The target is 7,8-dihydroneopterin aldolase from Flavobacteriales bacterium.

Target sequence: MGKINLRNLRFYSFHGCFDEETKIGSKYLVDVCVEGDFKVAEKKDKLDQTVDYVELSDIVALEMNIPSKLIEHVANRVLNAVLNRWKKIKVATITIKKLNPPMNEYVESVDYTISLNQSTFK

Starting nanobody, numbered sequentially along its chain: QVQLVESGGGSVQAGGSLRLSCAASGRINSSYHMAWFRQAPGKERENVAVILARSGYTYYAESVKGRFTISRDNAKNTVYLQMNSLKPEDTAVYYCAARLSAAETGSYLNLKFYWGQGTQVTVSS

Predicted starting complex, target first:
Amino acid sequence: MGKINLRNLRFYSFHGCFDEETKIGSKYLVDVCVEGDFKVAEKKDKLDQTVDYVELSDIVALEMNIPSKLIEHVANRVLNAVLNRWKKIKVATITIKKLNPPMNEYVESVDYTISLNQSTFK
Amino acid sequence: QVQLVESGGGSVQAGGSLRLSCAASGRINSSYHMAWFRQAPGKERENVAVILARSGYTYYAESVKGRFTISRDNAKNTVYLQMNSLKPEDTAVYYCAARLSAAETGSYLNLKFYWGQGTQVTVSS
């Protein structure tokens, strides 16, 4: 199985429960990994046989632009959208990192990571 | 600039159907993601349907999957939401939204939704 990774996608988004988060916003870094069988794309050099990473990043950006209280909810929305878009993906993983959260000065970021399998996704 | 005007809202009995339309002024083409959102009283605005730029692929919130269909007619510069098997919990103000694809700008930092004014849908039991 092959992996396609989008690393450190940068967003400014308005997730969270506090006014600082929802009205002022925060910086986010997002990693997405999709795993699947890309052997046909490897051999035939055909874009429609793989996951177009430009479109993948667009889906992430679209969902990150929809504010939510919990980054866990955002992560679930992104993975659902990605798995719906490409049935050839077997596993999708996302990490959403919120930079400089309004909390402890000892914390540079807070993140959430989840993986979903196509076979159990609904 | 993109301006969006929704129409087709109204009152309907549970089990009924409505078709919402979103007419755009300005350029709406395959470069924009189009979406429908809804907001019930006292609740957060939620996305219910998306049609992606370029690919035209559609996806839906789980609560409306199988009942709602988003479509676009580029010749009429219009996006539709066909709502079937309506339930009282579908009662909300429905908003059309447009967002330029990041592939068109090369940057995610300044992308924003353009919003319509909203149209009320009321589903009675």

All structures and binding changes here come from a computational prediction of each variant's interface, not from measurement.

## Mutant 1: positions 52 and 109

What does L52->S/L109->S do, replacing leucines in the nanobody's CDR2 and CDR3 with serine?

Result: A large predicted loss against the starting design. Binder L52 rests against target I59, while L109 has no stable contact. The mutant cannot be placed reliably on the target. Losing the nonpolar contact at 52 is a plausible cause, but either mutation could be responsible.

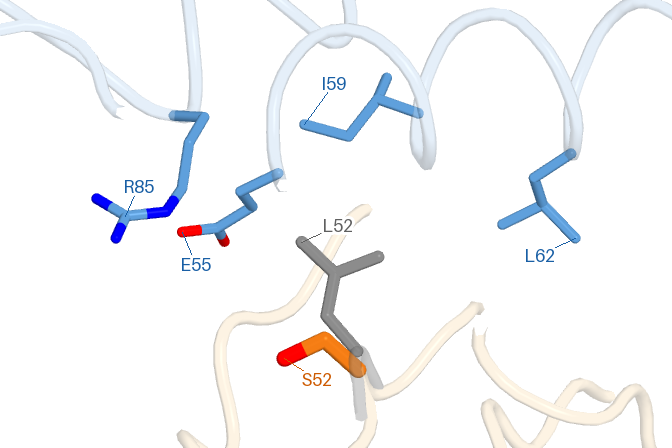
L52->S laid onto the earlier design's pose, with the old side chain gray, the new one orange, and target E55, I59, L62 and R85 blue. Only one of the repeated predictions is pictured each time, with dashes for its possible hydrogen bonds; the text follows the consensus of the predictions, so the two can differ.

## Mutant 2: position 113

How does F113->L, a smaller hydrophobic residue in CDR3, fare?

Result: It comes out behind in the prediction. Binder F113 lies across target L62, N65 and I66, and with leucine the binding mode becomes uncertain. The broad aromatic ring probably covers this patch in a way that leucine cannot.

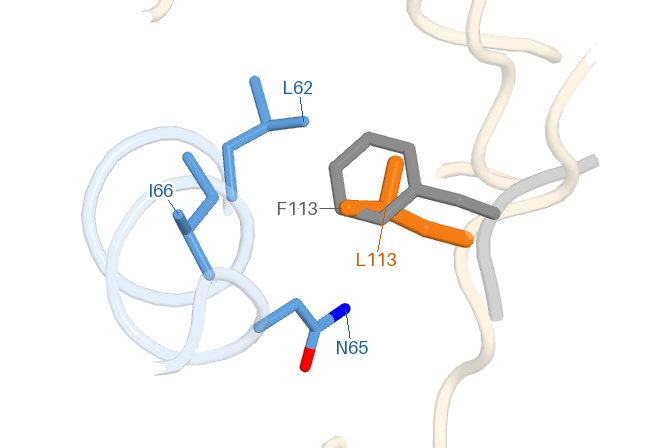
F113->L beside target L62, N65 and I66.

## Mutant 3: positions 57 and 108

What follows from Y57->N/Y108->R, which replaces a tyrosine in each of CDR2 and CDR3?

Result: Predicted affinity is much lower. Binder Y57 lies against target N84 and R85 and hydrogen-bonds to the N84 backbone. Binder Y108 touches target F11, S57 and A61, with a hydrogen bond to S57. No convincing complex emerges for the mutant, perhaps because two aromatic surfaces go at once.

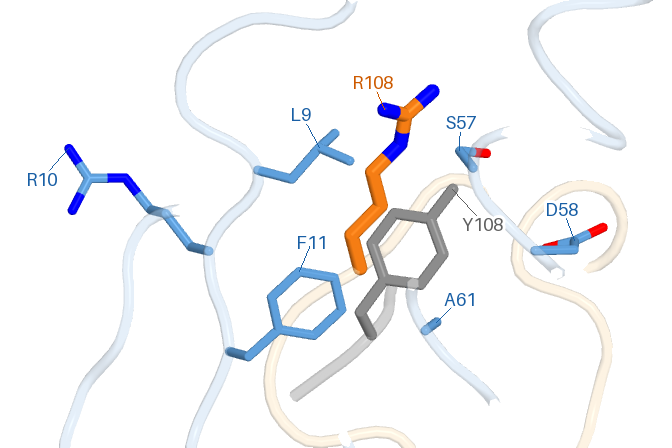
Y108->R among target L9, R10, F11, S57, D58 and A61.

## Mutant 4: positions 52 and 99

What is the effect of L52->P/R99->L, in CDR2 and CDR3?

Result: The pair is predicted to be tolerated, with little change, and the starting design remains the current lead. Binder residue 52 shifts from target I59 to E55. Binder L99 keeps arginine's packing against target A61 and L62 but lacks its hydrogen bonds to N65 and the A61 backbone. Elsewhere, binder Y108 gains hydrogen bonds and Y59 loses its bond to target E63, so opposing effects may cancel.

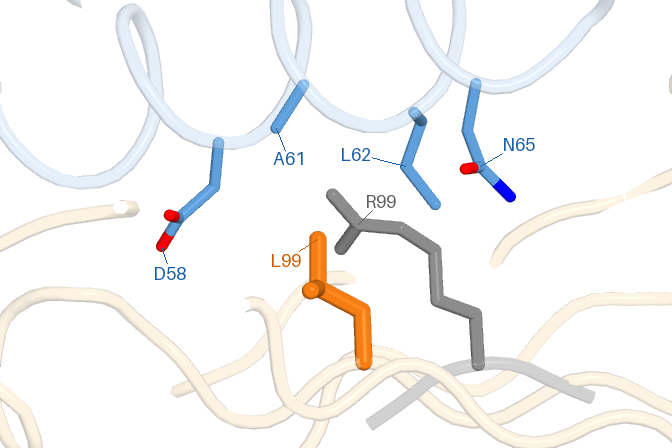
R99->L with target D58, A61, L62 and N65.

## Mutant 5: positions 55 and 109

How does the design respond to S55->V/L109->G, in CDR2 and CDR3?

Result: It underperforms badly in silico. Binder S55 hydrogen-bonds to target E55, which a valine side chain cannot do, and glycine at 109 may loosen CDR3. Both explanations are tentative, as the mutant has no dependable placement.

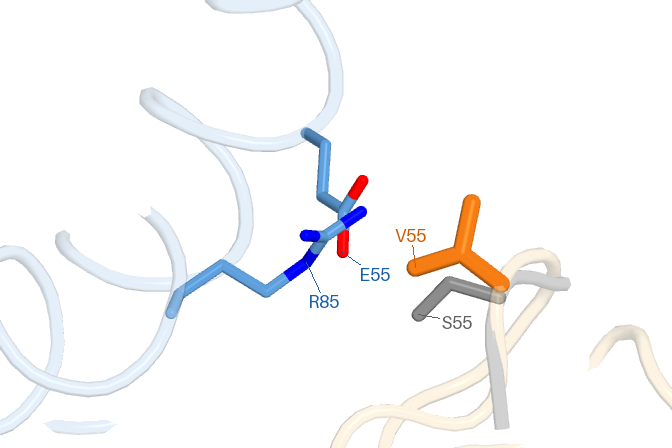
S55->V laid onto the earlier design's pose, near target E55 and R85.

## Mutant 6: positions 55 and 108

What happens when S55->I/Y108->F removes hydroxyl groups from CDR2 and CDR3?

Result: The pair is predicted to be very damaging. Neither new side chain can form the old hydrogen bonds, from binder S55 to target E55 and from binder Y108 to target S57. Isoleucine also adds bulk. The complex is too uncertain to show which change matters more.

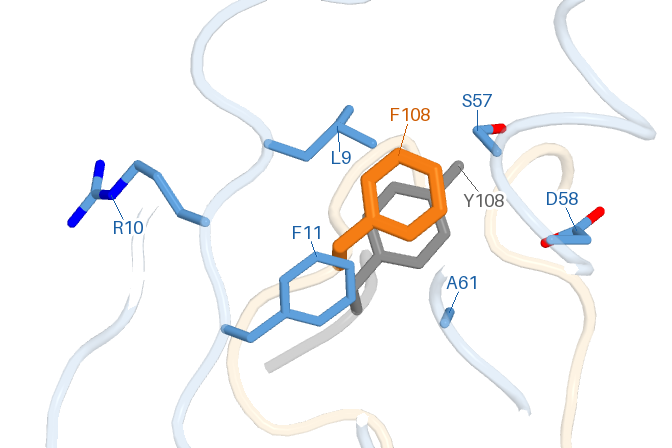
Y108->F among target L9, R10, F11, S57, D58 and A61.

## Mutant 7: position 99

What does R99->I do on its own in CDR3?

Result: Predicted affinity is higher, and this mutant becomes the current lead. Binder I99 touches only target L62, giving up arginine's contacts with A61 and N65. Binder L111 now settles against target A61 and L62, while binder Y108 loses target S57 and A61. This largely nonpolar stretch of helix seems to suit a hydrophobic partner better than a charged one, even at the cost of hydrogen bonds.

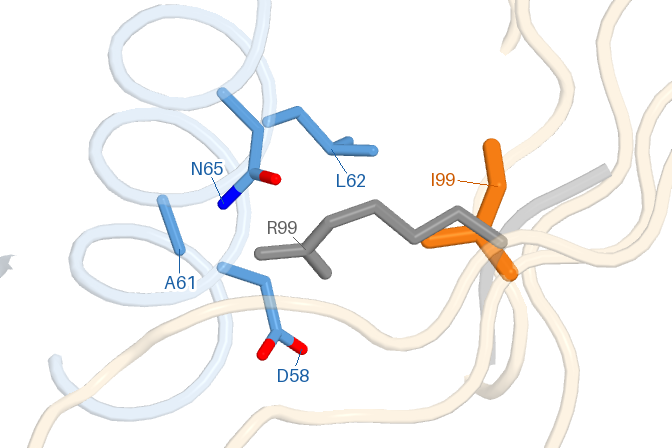
R99->I with target D58, A61, L62 and N65.

## Mutant 8: positions 99 and 105

How do the conservative CDR3 mutations I99->L/T105->S compare with the current lead?

Result: They come out ahead in the prediction, and both are carried forward. Binder L99 reaches target N65 as well as L62. Binder Y108 regains target S57 and A61, and binder L109 meets target R10, though binder Y57 and L111 lose contacts. Leucine's shape may fit better, since residue 105 makes no lasting contact in either form, but the two mutations are not separated.

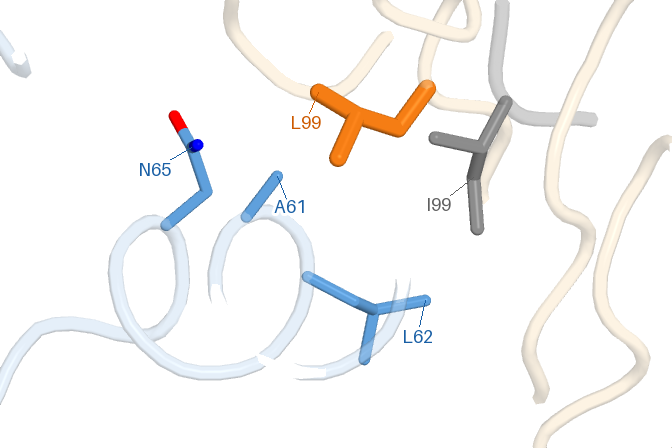
I99->L beside target A61, L62 and N65.

## Mutant 9: positions 52 and 57

What comes of L52->E/Y57->G, both in CDR2?

Result: The mutant falls far behind in the prediction. In the current lead, binder L52 touches target E55 and I59, and binder Y57 leans on target R85. No trustworthy arrangement is found for the mutant. Glutamate may be repelled by target E55, and glycine leaves no side chain to pack.

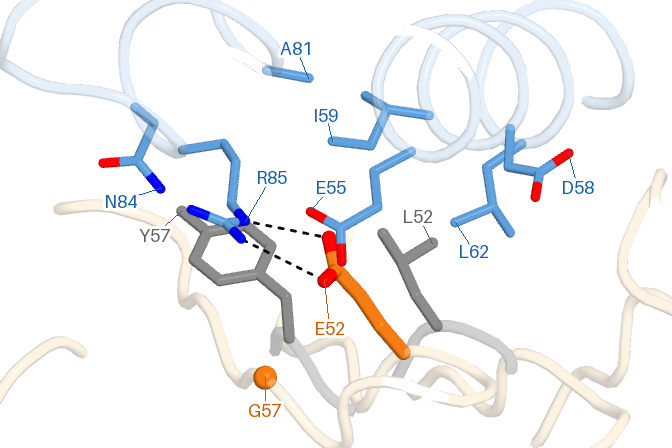
L52->E/Y57->G with target E55, D58, I59, L62, A81, N84 and R85.

## Mutant 10: positions 33 and 104

Where does H33->N/E104->F, in CDR1 and CDR3, leave the design?

Result: It outperforms the current lead in silico and replaces it. Binder N33 touches target D58 and L62, as histidine does, and neither residue at 104 holds a stable contact. Binder S55 and Y57 gain hydrogen bonds involving backbone atoms, to target E55 and N84 respectively, and binder L99 trades target N65 for A61. Contacts at the mutated positions do not themselves explain the gain.

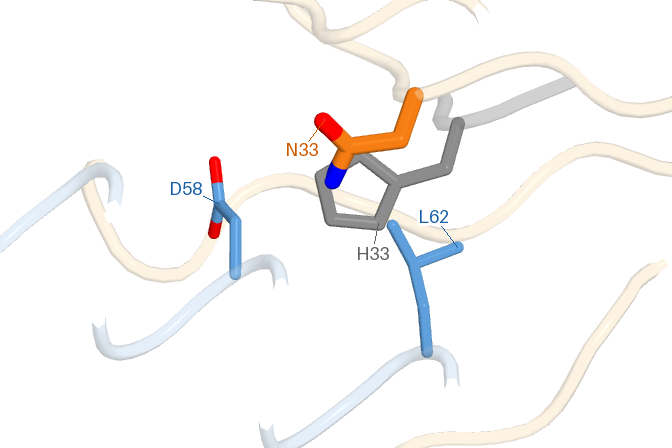
H33->N beside target D58 and L62.

## Mutant 11: positions 55 and 101

What if S55->R/S101->N enlarges serines in CDR2 and CDR3?

Result: Predicted affinity drops steeply. Binder R55 forms salt bridges with target D52 and E55 and touches target L47, but loses serine's hydrogen bonds to E55. Binder N101 still meets target D58, without serine's hydrogen bond. The new charge pairs apparently cannot make up for the close fit of one or both serines.

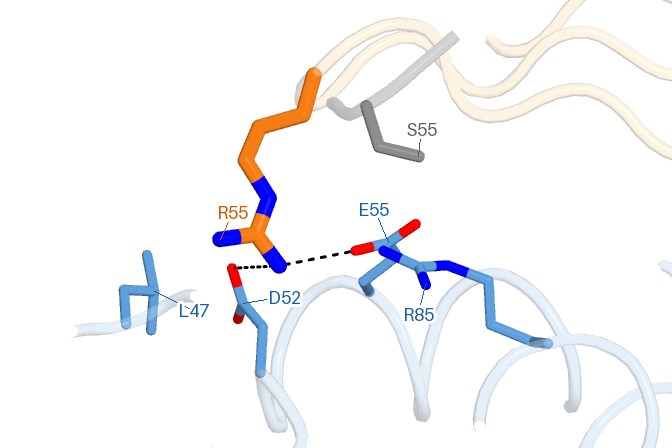
S55->R with target L47, D52, E55 and R85.

## Mutant 12: position 99

How does L99->R, restoring the original CDR3 arginine, fare?

Result: A large predicted loss follows. Where binder L99 sits against target A61 and L62, arginine only grazes these residues and N65. Binder Y108 also loses target L9 and F11. This single mutation supports a preference for a hydrophobic side chain at 99.

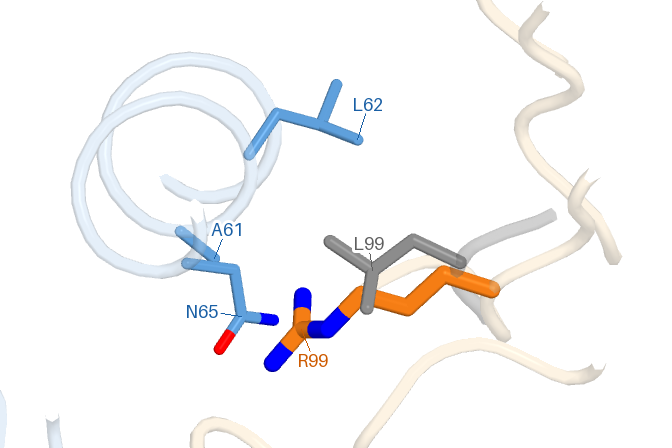
L99->R beside target A61, L62 and N65.

## Mutant 13: positions 33 and 59

What do the aspartates of N33->D/Y59->D do in CDR1 and CDR2?

Result: They are predicted to be damaging. Binder D33 loses target L62 and puts a negative charge beside target D58. Binder D59 only brushes target A81 and N84, lacking tyrosine's hydrogen bond to E63. Repulsion and shorter reach may both contribute.

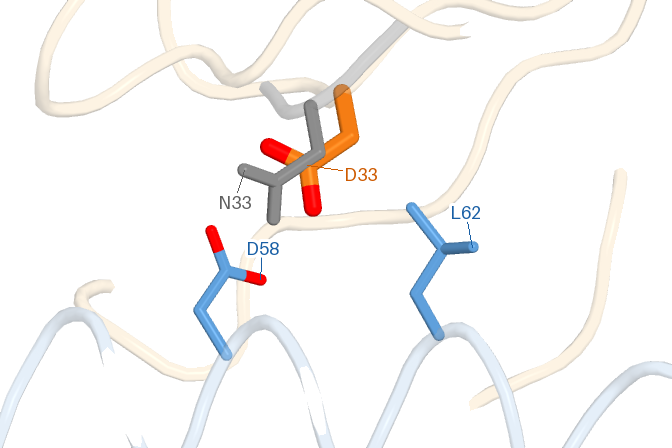
N33->D beside target D58 and L62.

## Mutant 14: position 33

What happens with N33->Y, which puts a large ring in CDR1?

Result: The mutant strongly underperforms in silico. Binder N33 fits against target D58 and L62, whereas the tyrosine variant finds no clear binding mode. Crowding against the helix is a plausible reason.

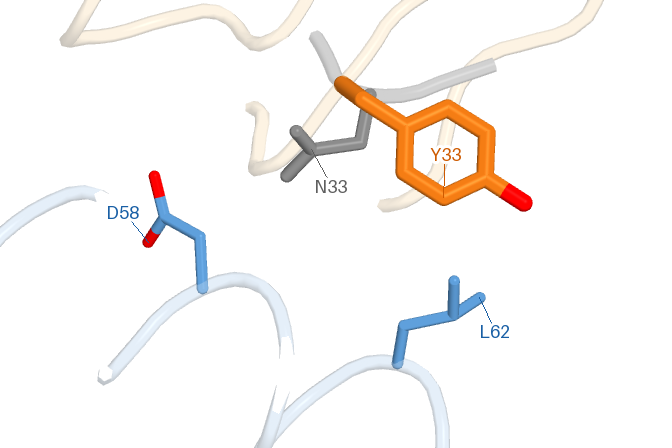
N33->Y beside target D58 and L62.

## Mutant 15: position 33

What does N33->H, a return to the starting CDR1 residue, do?

Result: Predicted affinity is far lower. Histidine still touches target D58 and L62, but the backbones of binder S55 and L111 lose their hydrogen bonds to target E55 and N65. A new salt bridge from binder E44 to target K69 does not compensate. With binder F104 unchanged, this shows that asparagine matters in the current lead, possibly because its smaller size lets neighbouring loops seat better.

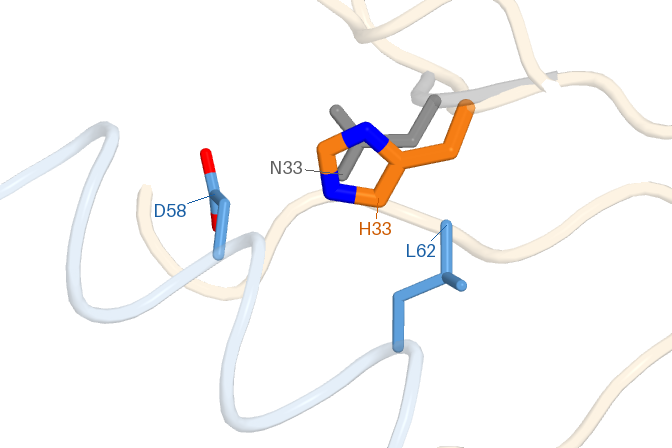
N33->H beside target D58 and L62.

## Mutant 16: positions 57 and 59

How does Y57->N/Y59->F, changing both CDR2 tyrosines, turn out?

Result: It comes out far behind in the prediction. Binder N57 stays against target R85 but hydrogen-bonds to E55 instead of the N84 backbone. Binder F59 moves from target A81 to I59 and R85, and has no hydroxyl for target E63. Binder S55 and L111 lose backbone hydrogen bonds too, suggesting that one or both tyrosines help position the wider interface.

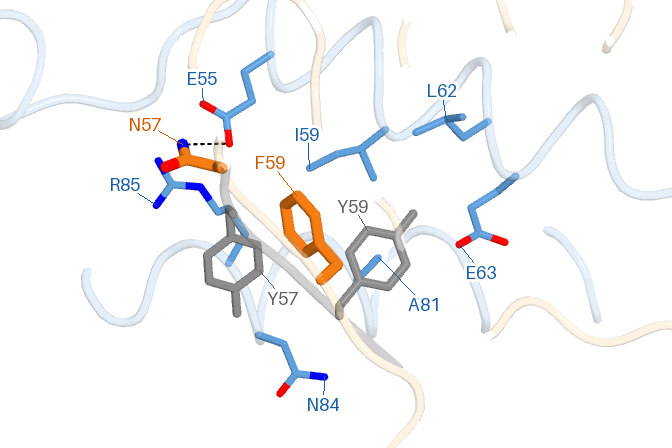
Y57->N/Y59->F with target E55, I59, L62, E63, A81, N84 and R85.

## The overall lead

Which design is best overall?

Mutant 10, which carries H33->N/R99->L/E104->F/T105->S relative to the start, has much higher predicted affinity than the starting design and a confidently modelled interface.

Its sequence: QVQLVESGGGSVQAGGSLRLSCAASGRINSSYNMAWFRQAPGKERENVAVILARSGYTYYAESVKGRFTISRDNAKNTVYLQMNSLKPEDTAVYYCAALLSAAFSGSYLNLKFYWGQGTQVTVSS

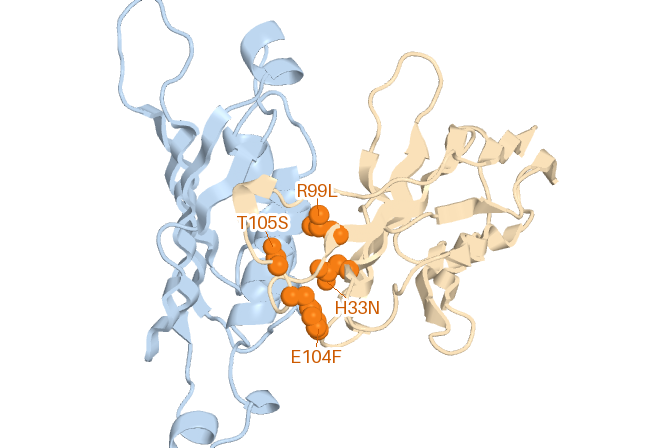
The whole final complex, with the target pale blue, the binder pale orange and side chains that differ from the start as orange spheres.

What does this target want from a binder?

The predictions favor nonpolar cover around target A61 and L62, with leucine at binder position 99 and phenylalanine at 113. Beside target D58, they favor a compact, neutral asparagine at binder position 33. Single mutations support all three positions.

Evidence elsewhere comes from paired mutations and is less specific. It favors keeping binder S55 and S101 as small hydrogen-bond donors to target E55 and D58, binder Y57 and Y59 to reach target N84 and E63, and binder Y108 and L109 against the target strand from L9 to Y12.

In the binder, the predictions disfavor arginine at 99, histidine or tyrosine at 33, and shrinking F113 to leucine. More tentatively, they argue against enlarging the contact serines or placing acidic side chains next to target E55 and D58.